Mutating a minibinder against a Burkholderia beta-ketoacyl synthase domain protein

The target was a beta-ketoacyl synthase N-terminal domain-containing protein from Burkholderia.

Target sequence: MTRARSLDYATDHALDCIDARESSTANHAELPADIRGGAKQADPAVWPVLDTVWRLYSEHRARLDPHLEHVGMIHYGSAFPKRAARQVIDDVARSGRVSPLTFIHANAGAALSICCTRFGFRGPTLNLTMAAADAGRFADIAAARWLERGDARYLFVVAAEFDANEGVTAKTTLYARAACVAD

Starting binder: MEDEKEAPLLFISIGPNGNPSLTLTPRPDISKEEALEIAKDQVKEWEKENGKKISEDQKELIEEFIKSWS

Backbone model:
């Protein structure tokens, strides 16, 4: 029952939002060459995600860099590497098989993996391939769990959805462990 | 024509820190009991092939994910 008070706290103050960014395939920033290097063959859906995470990391480097082993990332939403997925479908229709490399790039976790590699995030990661309306509750449960247990001190939570123009919009929020708010 | 959408329920990769990273996809076309069995088998096979363990926390997240979809 002490956790009933924690539940009230979780309802109102479960996650301490530090900052947030939004980007899209139409509007993402020109990324520095060292940030975009290994993503050259990545699906265009990766770029809005990488842009938001890069902007948040750049703004908050001083607090993040000492704790990279405890910076985690959750990526969710219905957007996925559409171009790579189309390539898988076309390859199966043409020959009945697909290369492992093409299949890996069709994975919705590609953006998450690229971000963690580029920025050195070594905390826990999770990718959910479901619509943001359905995924948000589970993403919040996972985020709260990791931050409260100390598995992460900071957490990037990315929601990526297809927009009306068949592009991708990414909304990324940087959360901190609630200890600094716990009174 | 409706092509099958065949994203796997569970995909496990090695993250930059050497720890397993999970990708979870809802599969409402199968029962939750069946999904739990598939995930358990995939974890067991992955652990055998990679000589690494999926943490109890990650196993719990997989189960909670399967229970959470409609």
């Amino acid at each position: 029952m002490t956790r009933a008070r924690s539940l009230d706290y979780a309802t109102d103050h479960a996650l301490d939002c530090i900052d947030a960014r939004e980007s899209s395939t139409a509007n993402h920033a020109e990324l520095p060459a060292d940030i975009r290097g290994g993503a050259k063959q990545a699906d265009p859906a990766v770029w809005p995600v990488l842009d938001t995470v890069w902007r948040l990391y750049s703004e908050h480097r001083a607090r993040l860099d000492p704790h990279l082993e405890h910076v985690g990332m959750i990526h969710y939403g219905s957007a996925f590497p559409k171009r790579a997925a189309r390539q898988v479908i076309d390859d199966v229709a043409r020959s009945g098989r697909v290369s492992p490399l093409t299949f890996i790039h069709a994975n919705a976790g590609a953006a998450l993996s690229i971000c963690c590699t580029r920025f050195g995030f070594r905390g826990p990661t999770l990718n959910l391939t479901m619509a943001a309306a359905d995924a948000g509750r589970f993403a919040d449960i996972a985020a709260a769990r990791w931050l409260e247990r100390g598995d992460a001190r900071y957490l990037f939570v990315v929601a990526a959805e297809f927009d009306a123009n068949e592009g991708v919009t990414a909304k990324t929020t940087l959360y901190a462990r609630a200890a600094c708010v716990a009174d | 024509m409706e092509d099958e959408k065949e994203a796997p329920l569970l995909f496990i990769s090695i993250g930059p820190n050497g720890n397993p990273s999970l990708t979870l996809t809802p599969r409402p076309d199968i029962s939750k009991e069946e999904a739990l069995e598939i995930a358990k088998d995939q974890v067991k096979e992955w652990e055998k092939e990679n000589g690494k363990k999926i943490s109890e926390d990650q196993k719990e997240l997989i189960e909670e994910f399967i229970k959470s979809w409609s």

The structures, and every verdict on whether a mutation helped, hurt or left binding alone, came from computation rather than measurement.

The first mutant changed the binder's asparagine 19 to arginine, serine 21 to asparagine, phenylalanine 65 to isoleucine and serine 68 to alanine. Asn19 had no lasting contact, Ser21 hydrogen-bonded to the target's Thr125, Phe65 lay against its Leu128, Met130 and Phe138, and Ser68 grazed that same Phe138. The mutant ranked better and became the best design so far. Arg19 found no partner, and Asn21 kept the Thr125 bond. Ile65 and Ala68 both rested on the target's Phe138, as did the binder's Trp69. A snugger nonpolar fit around that ring may have helped, though no single mutation could be credited.

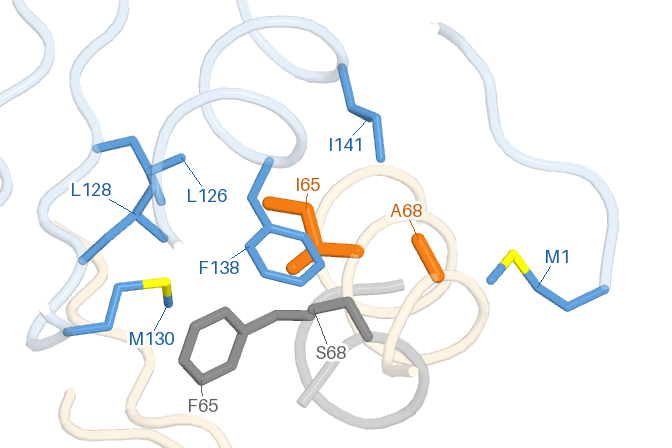
Phenylalanine 65 to isoleucine and serine 68 to alanine near the target's Leu128, Met130 and Phe138, with old side chains gray, new ones orange and target residues blue. The close-ups each come from a single predicted structure, whose polar contacts are dashed; the discussion ignores those that don't recur across predictions.

Next, proline 20, in the binder's second strand and without a regular target contact, went to isoleucine. The predicted effect was negative. Ile20 only brushed the target's Thr125, while the binder's Pro16 lost contact with the target's Cys116. Proline may have helped shape the neighboring turn.

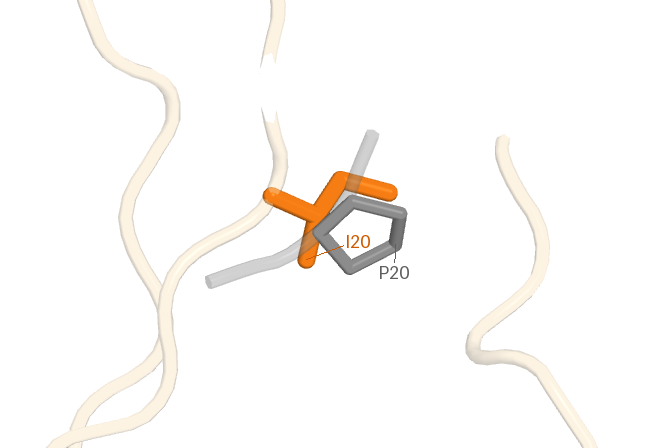
Proline 20 to isoleucine, with no target residue near enough to draw.

Another mutant changed glycine 15 to leucine in the binder's first strand, where the glycine had just skimmed the target's Ser113. Predicted affinity was higher, and this became the best design so far. Leu15 nestled against the target's Ser113 and Thr125, and the binder's Arg19 gained a hydrogen bond to the backbone of the target's Arg122. Leucine probably filled space between a target helix and strand that glycine had left empty.

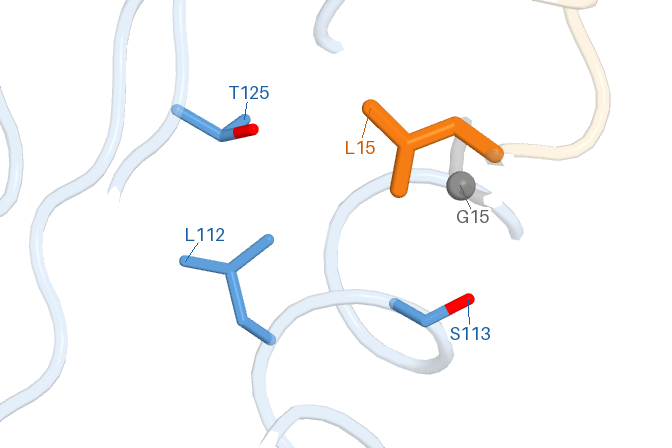
Glycine 15 to leucine beside the target's Leu112, Ser113 and Thr125.

Then came phenylalanine 11 to histidine, proline 20 to threonine, leucine 22 to glutamine and tryptophan 69 to phenylalanine. On the target, Phe11 had touched Asn107, Pro20 had grazed Thr125, Leu22 had formed backbone hydrogen bonds with Asn127, and Trp69 had leaned on Phe138. By the model, this mutant was far less likely to bind. His11 lost its contact, although Gln22 stayed paired with the target strand and Phe69 added the target's Met130. Putting polar groups at formerly hydrophobic strand positions may have been the cost.

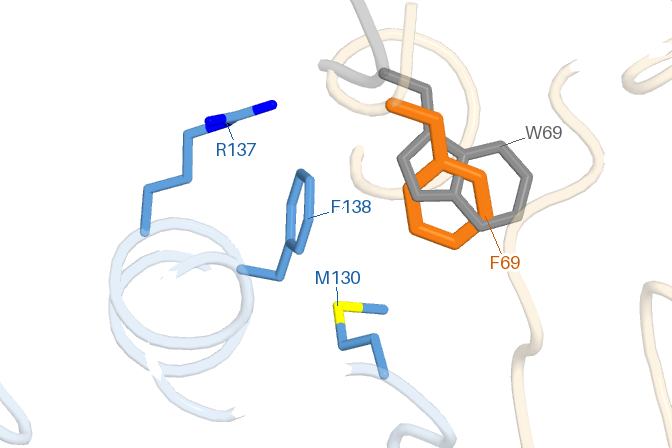
Tryptophan 69 to phenylalanine near the target's Met130, Arg137 and Phe138.

In the binder's second helix, aspartate 57 was changed to glutamate. The aspartate had formed a salt bridge with the target's Arg149 while sitting near its like-charged Asp151. The ranking was essentially unchanged, so Asp57 stayed. Glu57 touched Arg149 without the salt bridge but was also clear of Asp151, and those effects may have canceled.

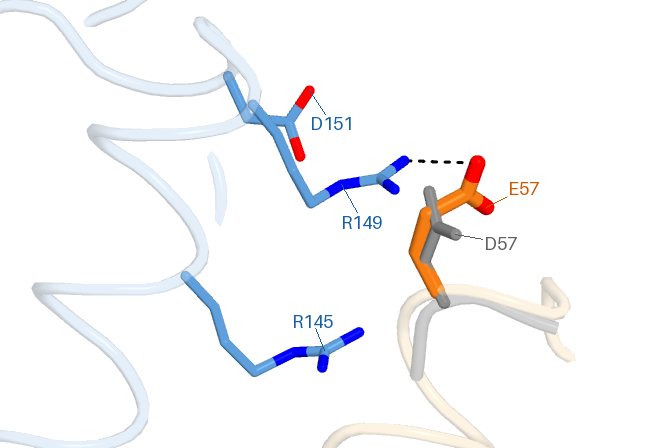
Aspartate 57 to glutamate among the target's Arg145, Arg149 and Asp151.

The following mutant combined methionine 1 to aspartate, leucine 22 to threonine, leucine 24 to tyrosine and leucine 61 to glutamine. Met1 had touched the target's Ile89. Leu22 and Leu24 had paired with the target's strand at Asn127 and Thr129, with Leu24 also against Leu128, and Leu61 had sat on the target's Ala142, Arg145 and Trp146. It ranked far worse. The model could not place this binder reliably, so its contacts were unreadable. Replacing leucines in both the strand and the helix plausibly disrupted the interface or the fold.

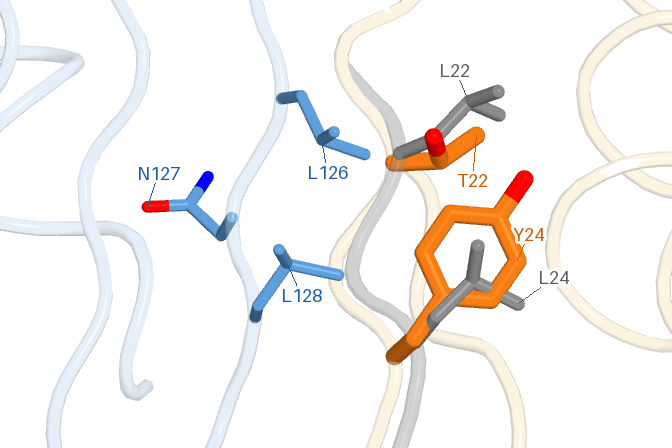
Leucine 24 to tyrosine and leucine 22 to threonine by the target's Leu126, Asn127 and Leu128.

Glutamate 56, a binder helix residue with no persistent target contact, was then changed to lysine. Predicted affinity held about level, and the mutation was not kept. Lys56 found no partner either, which probably explained why reversing the charge mattered so little.

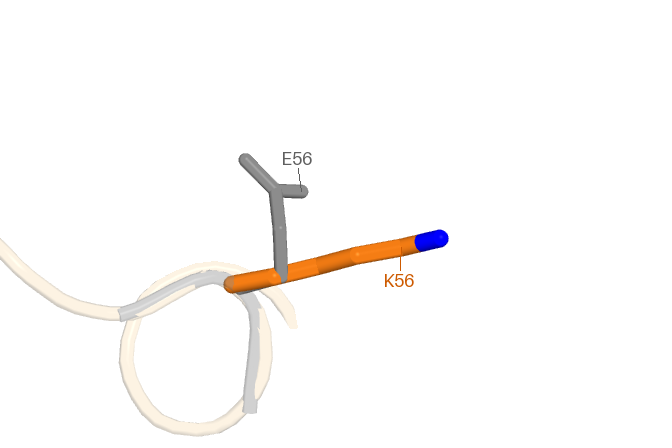
Glutamate 56 to lysine, with no target residue within drawing range.

Methionine 1 to glutamine altered the binder residue that had rested on the target's Ile89. The predicted effect was neutral, and Met1 was retained. Gln1 let go of the target, suggesting that this terminal contact contributed little.

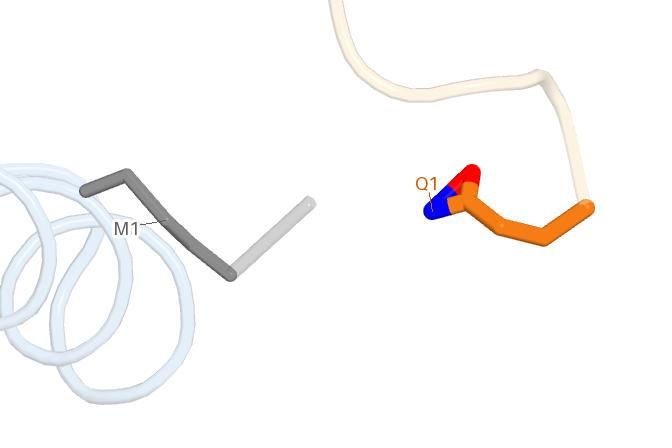
Methionine 1 to glutamine, with the old binder overlaid on the new pose and no target residue close enough to show.

The next mutant took leucine 15 to glycine, arginine 19 to asparagine, asparagine 21 to serine and isoleucine 65 to phenylalanine. On the target, Leu15 had touched Ser113 and Thr125, Arg19 had bonded to the backbone of Arg122 and Gly123, Asn21 had bonded to Thr125 and Asn127, and Ile65 had met Leu126 and Phe138. These reversions were predicted to weaken binding greatly. Gly15 touched nothing, Asn19 lost the Gly123 bond and Ser21 the Asn127 bond, while Phe65 returned to the target's Leu128, Met130 and Phe138. Given the earlier single mutant, losing Leu15 probably explained part of the drop.

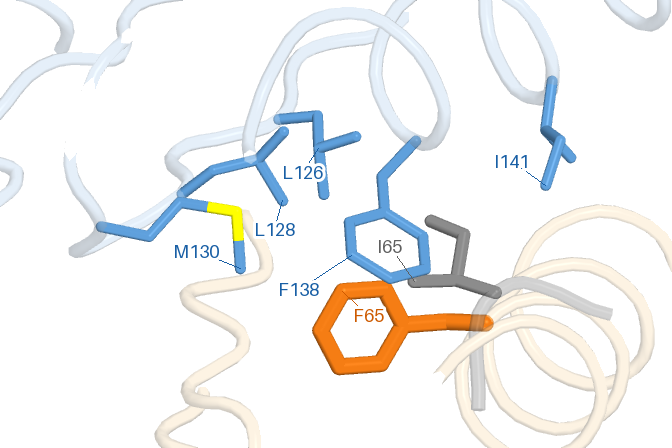
Isoleucine 65 to phenylalanine near the target's Leu126, Leu128, Met130 and Phe138.

Leucine 15 to aspartate, on its own, replaced the side chain lying against the target's Ser113 and Thr125. Predicted affinity was much lower. Asp15 made no lasting contact, and the binder's Leu22 lost a hydrogen bond to the target's Asn127. The site seemed to favor nonpolar bulk, which neither glycine nor a short, charged side chain supplied.

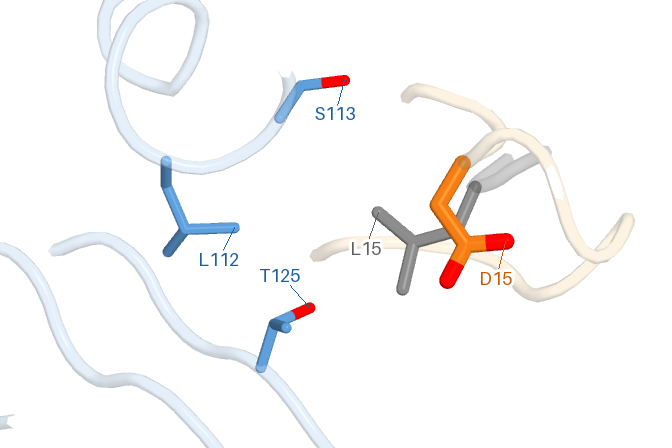
Leucine 15 to aspartate beside the target's Leu112, Ser113 and Thr125.

A further mutant changed arginine 19 to threonine, threonine 25 to isoleucine, isoleucine 65 to phenylalanine and alanine 68 to serine. Arg19 had bonded to the target's Arg122 and Gly123 backbone, Thr25 had bonded to its Thr129, and Ile65 and Ala68 had shared its Phe138, with Ile65 also on Leu126. This one ranked far worse. Thr19 and Ile25 lost those hydrogen bonds, and Ser68 only grazed the ring. Phe65 touched more of the target, yet the binder's Asn21 and Leu22 lost bonds to the target's Asn127, perhaps because the larger side chain disturbed the strand pairing.

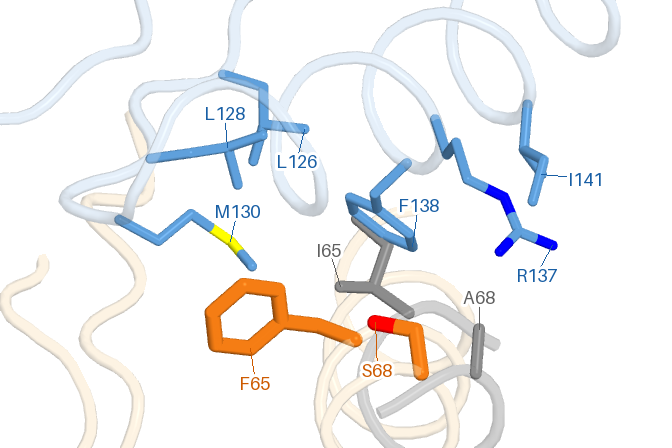
Isoleucine 65 to phenylalanine and alanine 68 to serine around the target's Leu128, Met130 and Phe138.

Serine 13 to threonine, proline 26 to lysine, aspartate 57 to glutamate and tryptophan 69 to phenylalanine were then made together. Ser13 had no regular partner, while Pro26 touched the target's Met130, Asp57 its Arg149 and Trp69 its Phe138. The model judged this mutant more likely to bind, making it the best design so far. Thr13 stayed out of contact. Lys26 kept Met130 and added a backbone hydrogen bond to the target's Thr129 and a salt bridge to its Asp134. Glu57 engaged the target's Arg145 and Trp146, and Phe69 covered both Met130 and Phe138. Lysine has the backbone NH that proline lacks, so it may have helped by extending the strand pairing, but it was not tested alone.

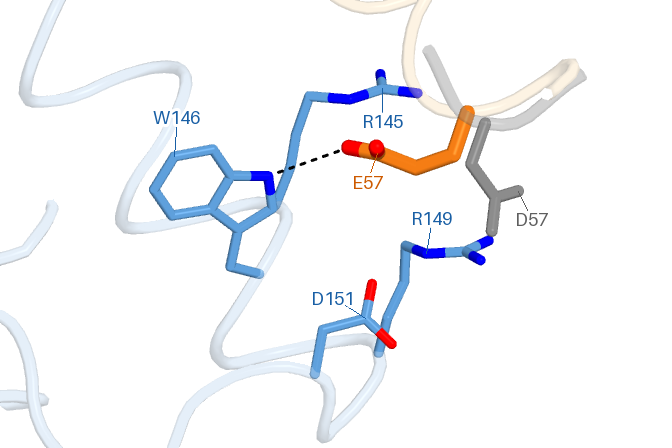
Aspartate 57 to glutamate by the target's Arg145, Trp146, Arg149 and Asp151.

Glutamate 57, now touching the target's Arg145, Trp146 and Arg149, was changed back to aspartate. The two versions ranked about equally, and Glu57 stayed. Asp57 lost the Trp146 hydrogen bond but formed salt bridges with both arginines. Either acid apparently suited this basic patch, so the previous gain probably came from the other mutations.

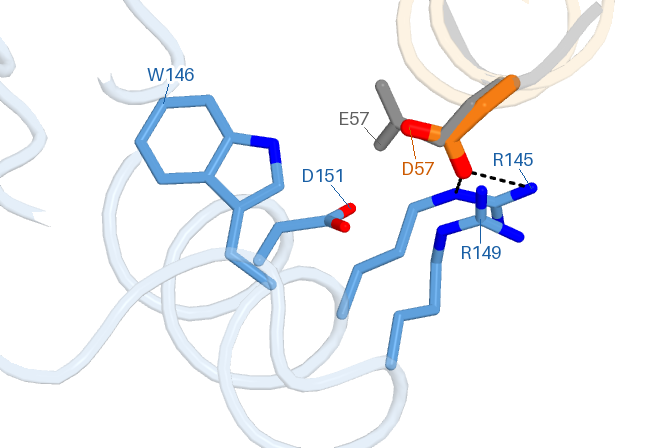
Glutamate 57 to aspartate by the target's Arg145, Trp146, Arg149 and Asp151.

Another combination was leucine 10 to alanine, glutamate 57 to aspartate, isoleucine 65 to phenylalanine and serine 70 to aspartate. Leu10 had no stable target contact, Glu57 faced the target's basic patch, Ile65 touched its Phe138 and Ile141, and Ser70 brushed its Arg137. The predicted effect was strongly negative. Ala10 and Asp70 made no contacts, Asp57 bridged both arginines, and Phe65 traded the target's Ile141 for Leu128 and Met130. The binder's Phe11 and Asn21 lost their contacts with the target's Asn107 and Asn127, respectively. Phe65 was again a suspect, though shrinking Leu10 could have loosened the binder's own core.

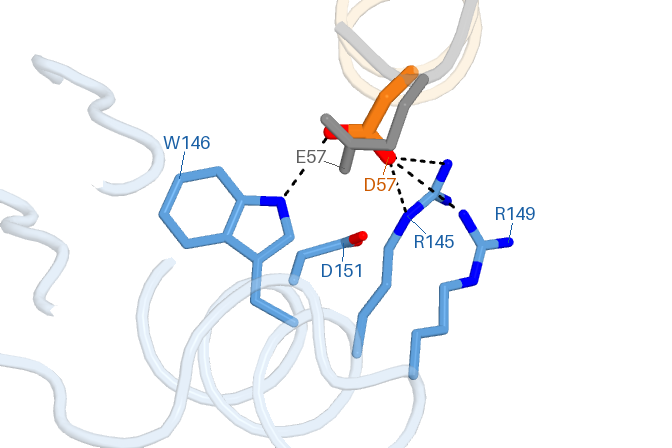
Glutamate 57 to aspartate, shown with the target's Arg145, Trp146, Arg149 and Asp151.

Leucine 22 to proline came with threonine 25 to tyrosine, glutamate 57 to aspartate and phenylalanine 69 to tryptophan. On the target, Leu22 had paired with Asn127, Thr25 had touched Thr129, Glu57 had met the basic patch, and Phe69 had covered Met130 and Phe138. The set was predicted to weaken binding. Pro22, Tyr25 and Asp57 largely kept their partners, but Trp69 lost Met130, and the binder's Lys26 lost its backbone bond to the target's Thr129. Proline fits strands poorly and may have strained the pairing.

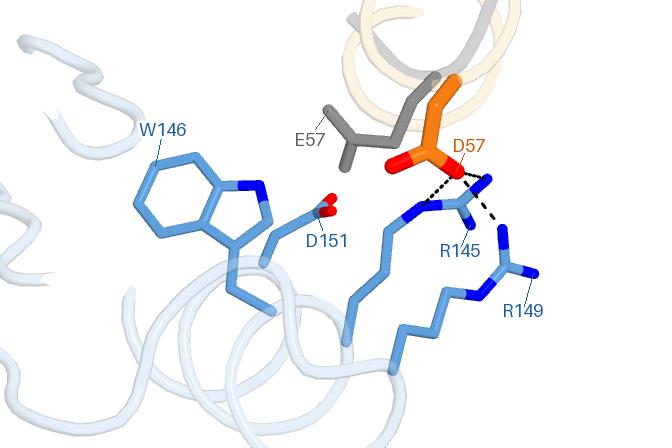
Glutamate 57 to aspartate near the target's Arg145, Trp146, Arg149 and Asp151.

The next mutant changed threonine 25 to isoleucine, isoleucine 65 to phenylalanine, alanine 68 to serine and phenylalanine 69 to tryptophan. Thr25 had touched the target's Thr129, and the other residues had clustered on its Phe138, with Ile65 also reaching Ile141 and Phe69 reaching Met130. Predicted affinity was far lower. The binder shifted on the target: Phe65 met the target's Leu128 and Phe138, Ile25 and Ser68 made only glancing contact, and Trp69 came away. Extra bulk around Phe138 may have displaced the binder.

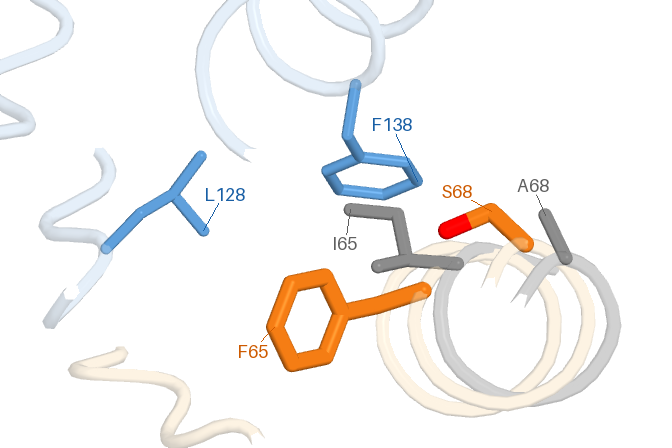
Isoleucine 65 to phenylalanine and alanine 68 to serine near the target's Leu128 and Phe138, with the old binder overlaid on the new pose.

Phenylalanine 11 to tryptophan, leucine 22 to tyrosine, lysine 26 to histidine and phenylalanine 69 to tyrosine formed another mutant. On the target, Phe11 had touched Asn107, Leu22 had paired with Asn127, Lys26 had engaged Thr129, Met130 and Asp134, and Phe69 had covered Met130 and Phe138. It ranked much worse. Trp11, Tyr22 and Tyr69 kept their partners, but His26 retained only Met130. Losing the salt bridge and backbone bond probably hurt, and the larger rings may have added crowding.

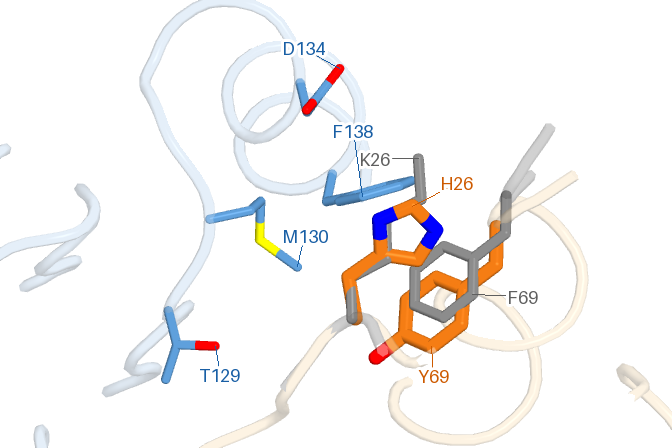
Lysine 26 to histidine and phenylalanine 69 to tyrosine near the target's Thr129, Met130, Asp134 and Phe138.

The best design overall carried Thr13, Leu15, Arg19, Asn21, Lys26, Glu57, Ile65, Ala68 and Phe69. It ranked far better than the start, with a confidently predicted interface.

Final binder: MEDEKEAPLLFITILPNGRPNLTLTKRPDISKEEALEIAKDQVKEWEKENGKKISEEQKELIEEIIKAFS

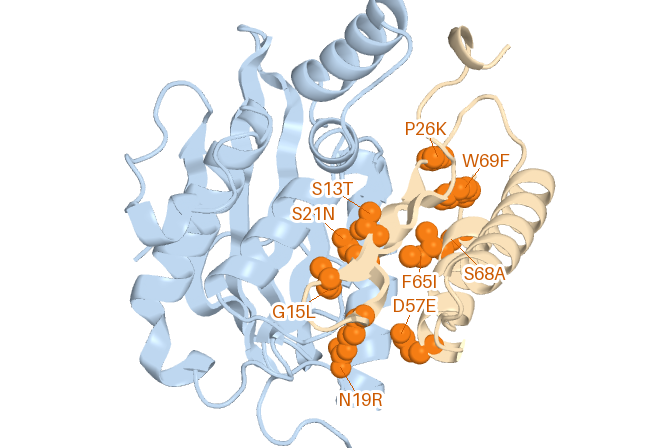
The final complex, with the target pale blue, the binder pale orange and side chains that differ from the start as orange spheres.

The predictions favored a binder strand paired with the target's Asn127 and Thr129 through the backbone of Leu22, Leu24 and Lys26. Lysine there also reached the target's Asp134, while the binder's Arg19 and Asn21 added hydrogen bonds at the strand's other end. The clearest single gain was a nonpolar side chain, leucine, at binder position 15, against the target's Ser113 and Thr125.

The target's hydrophobic patch of Met130, Phe138, Ile141 and Ala142 was best served by the binder's Leu61, Ile65, Ala68 and Phe69. Its Arg145 and Arg149 were met by acids at binder positions 57, 60 and 64, with aspartate or glutamate equally acceptable at 57. Binder positions 1 and 56 tolerated the single mutations tried.

The predictions argued against glycine or aspartate at binder position 15 and isoleucine in place of Pro20. Every mutant that restored Phe65 or replaced Phe11 or Leu22 also ranked worse, though always alongside other mutations, so those warnings were less certain.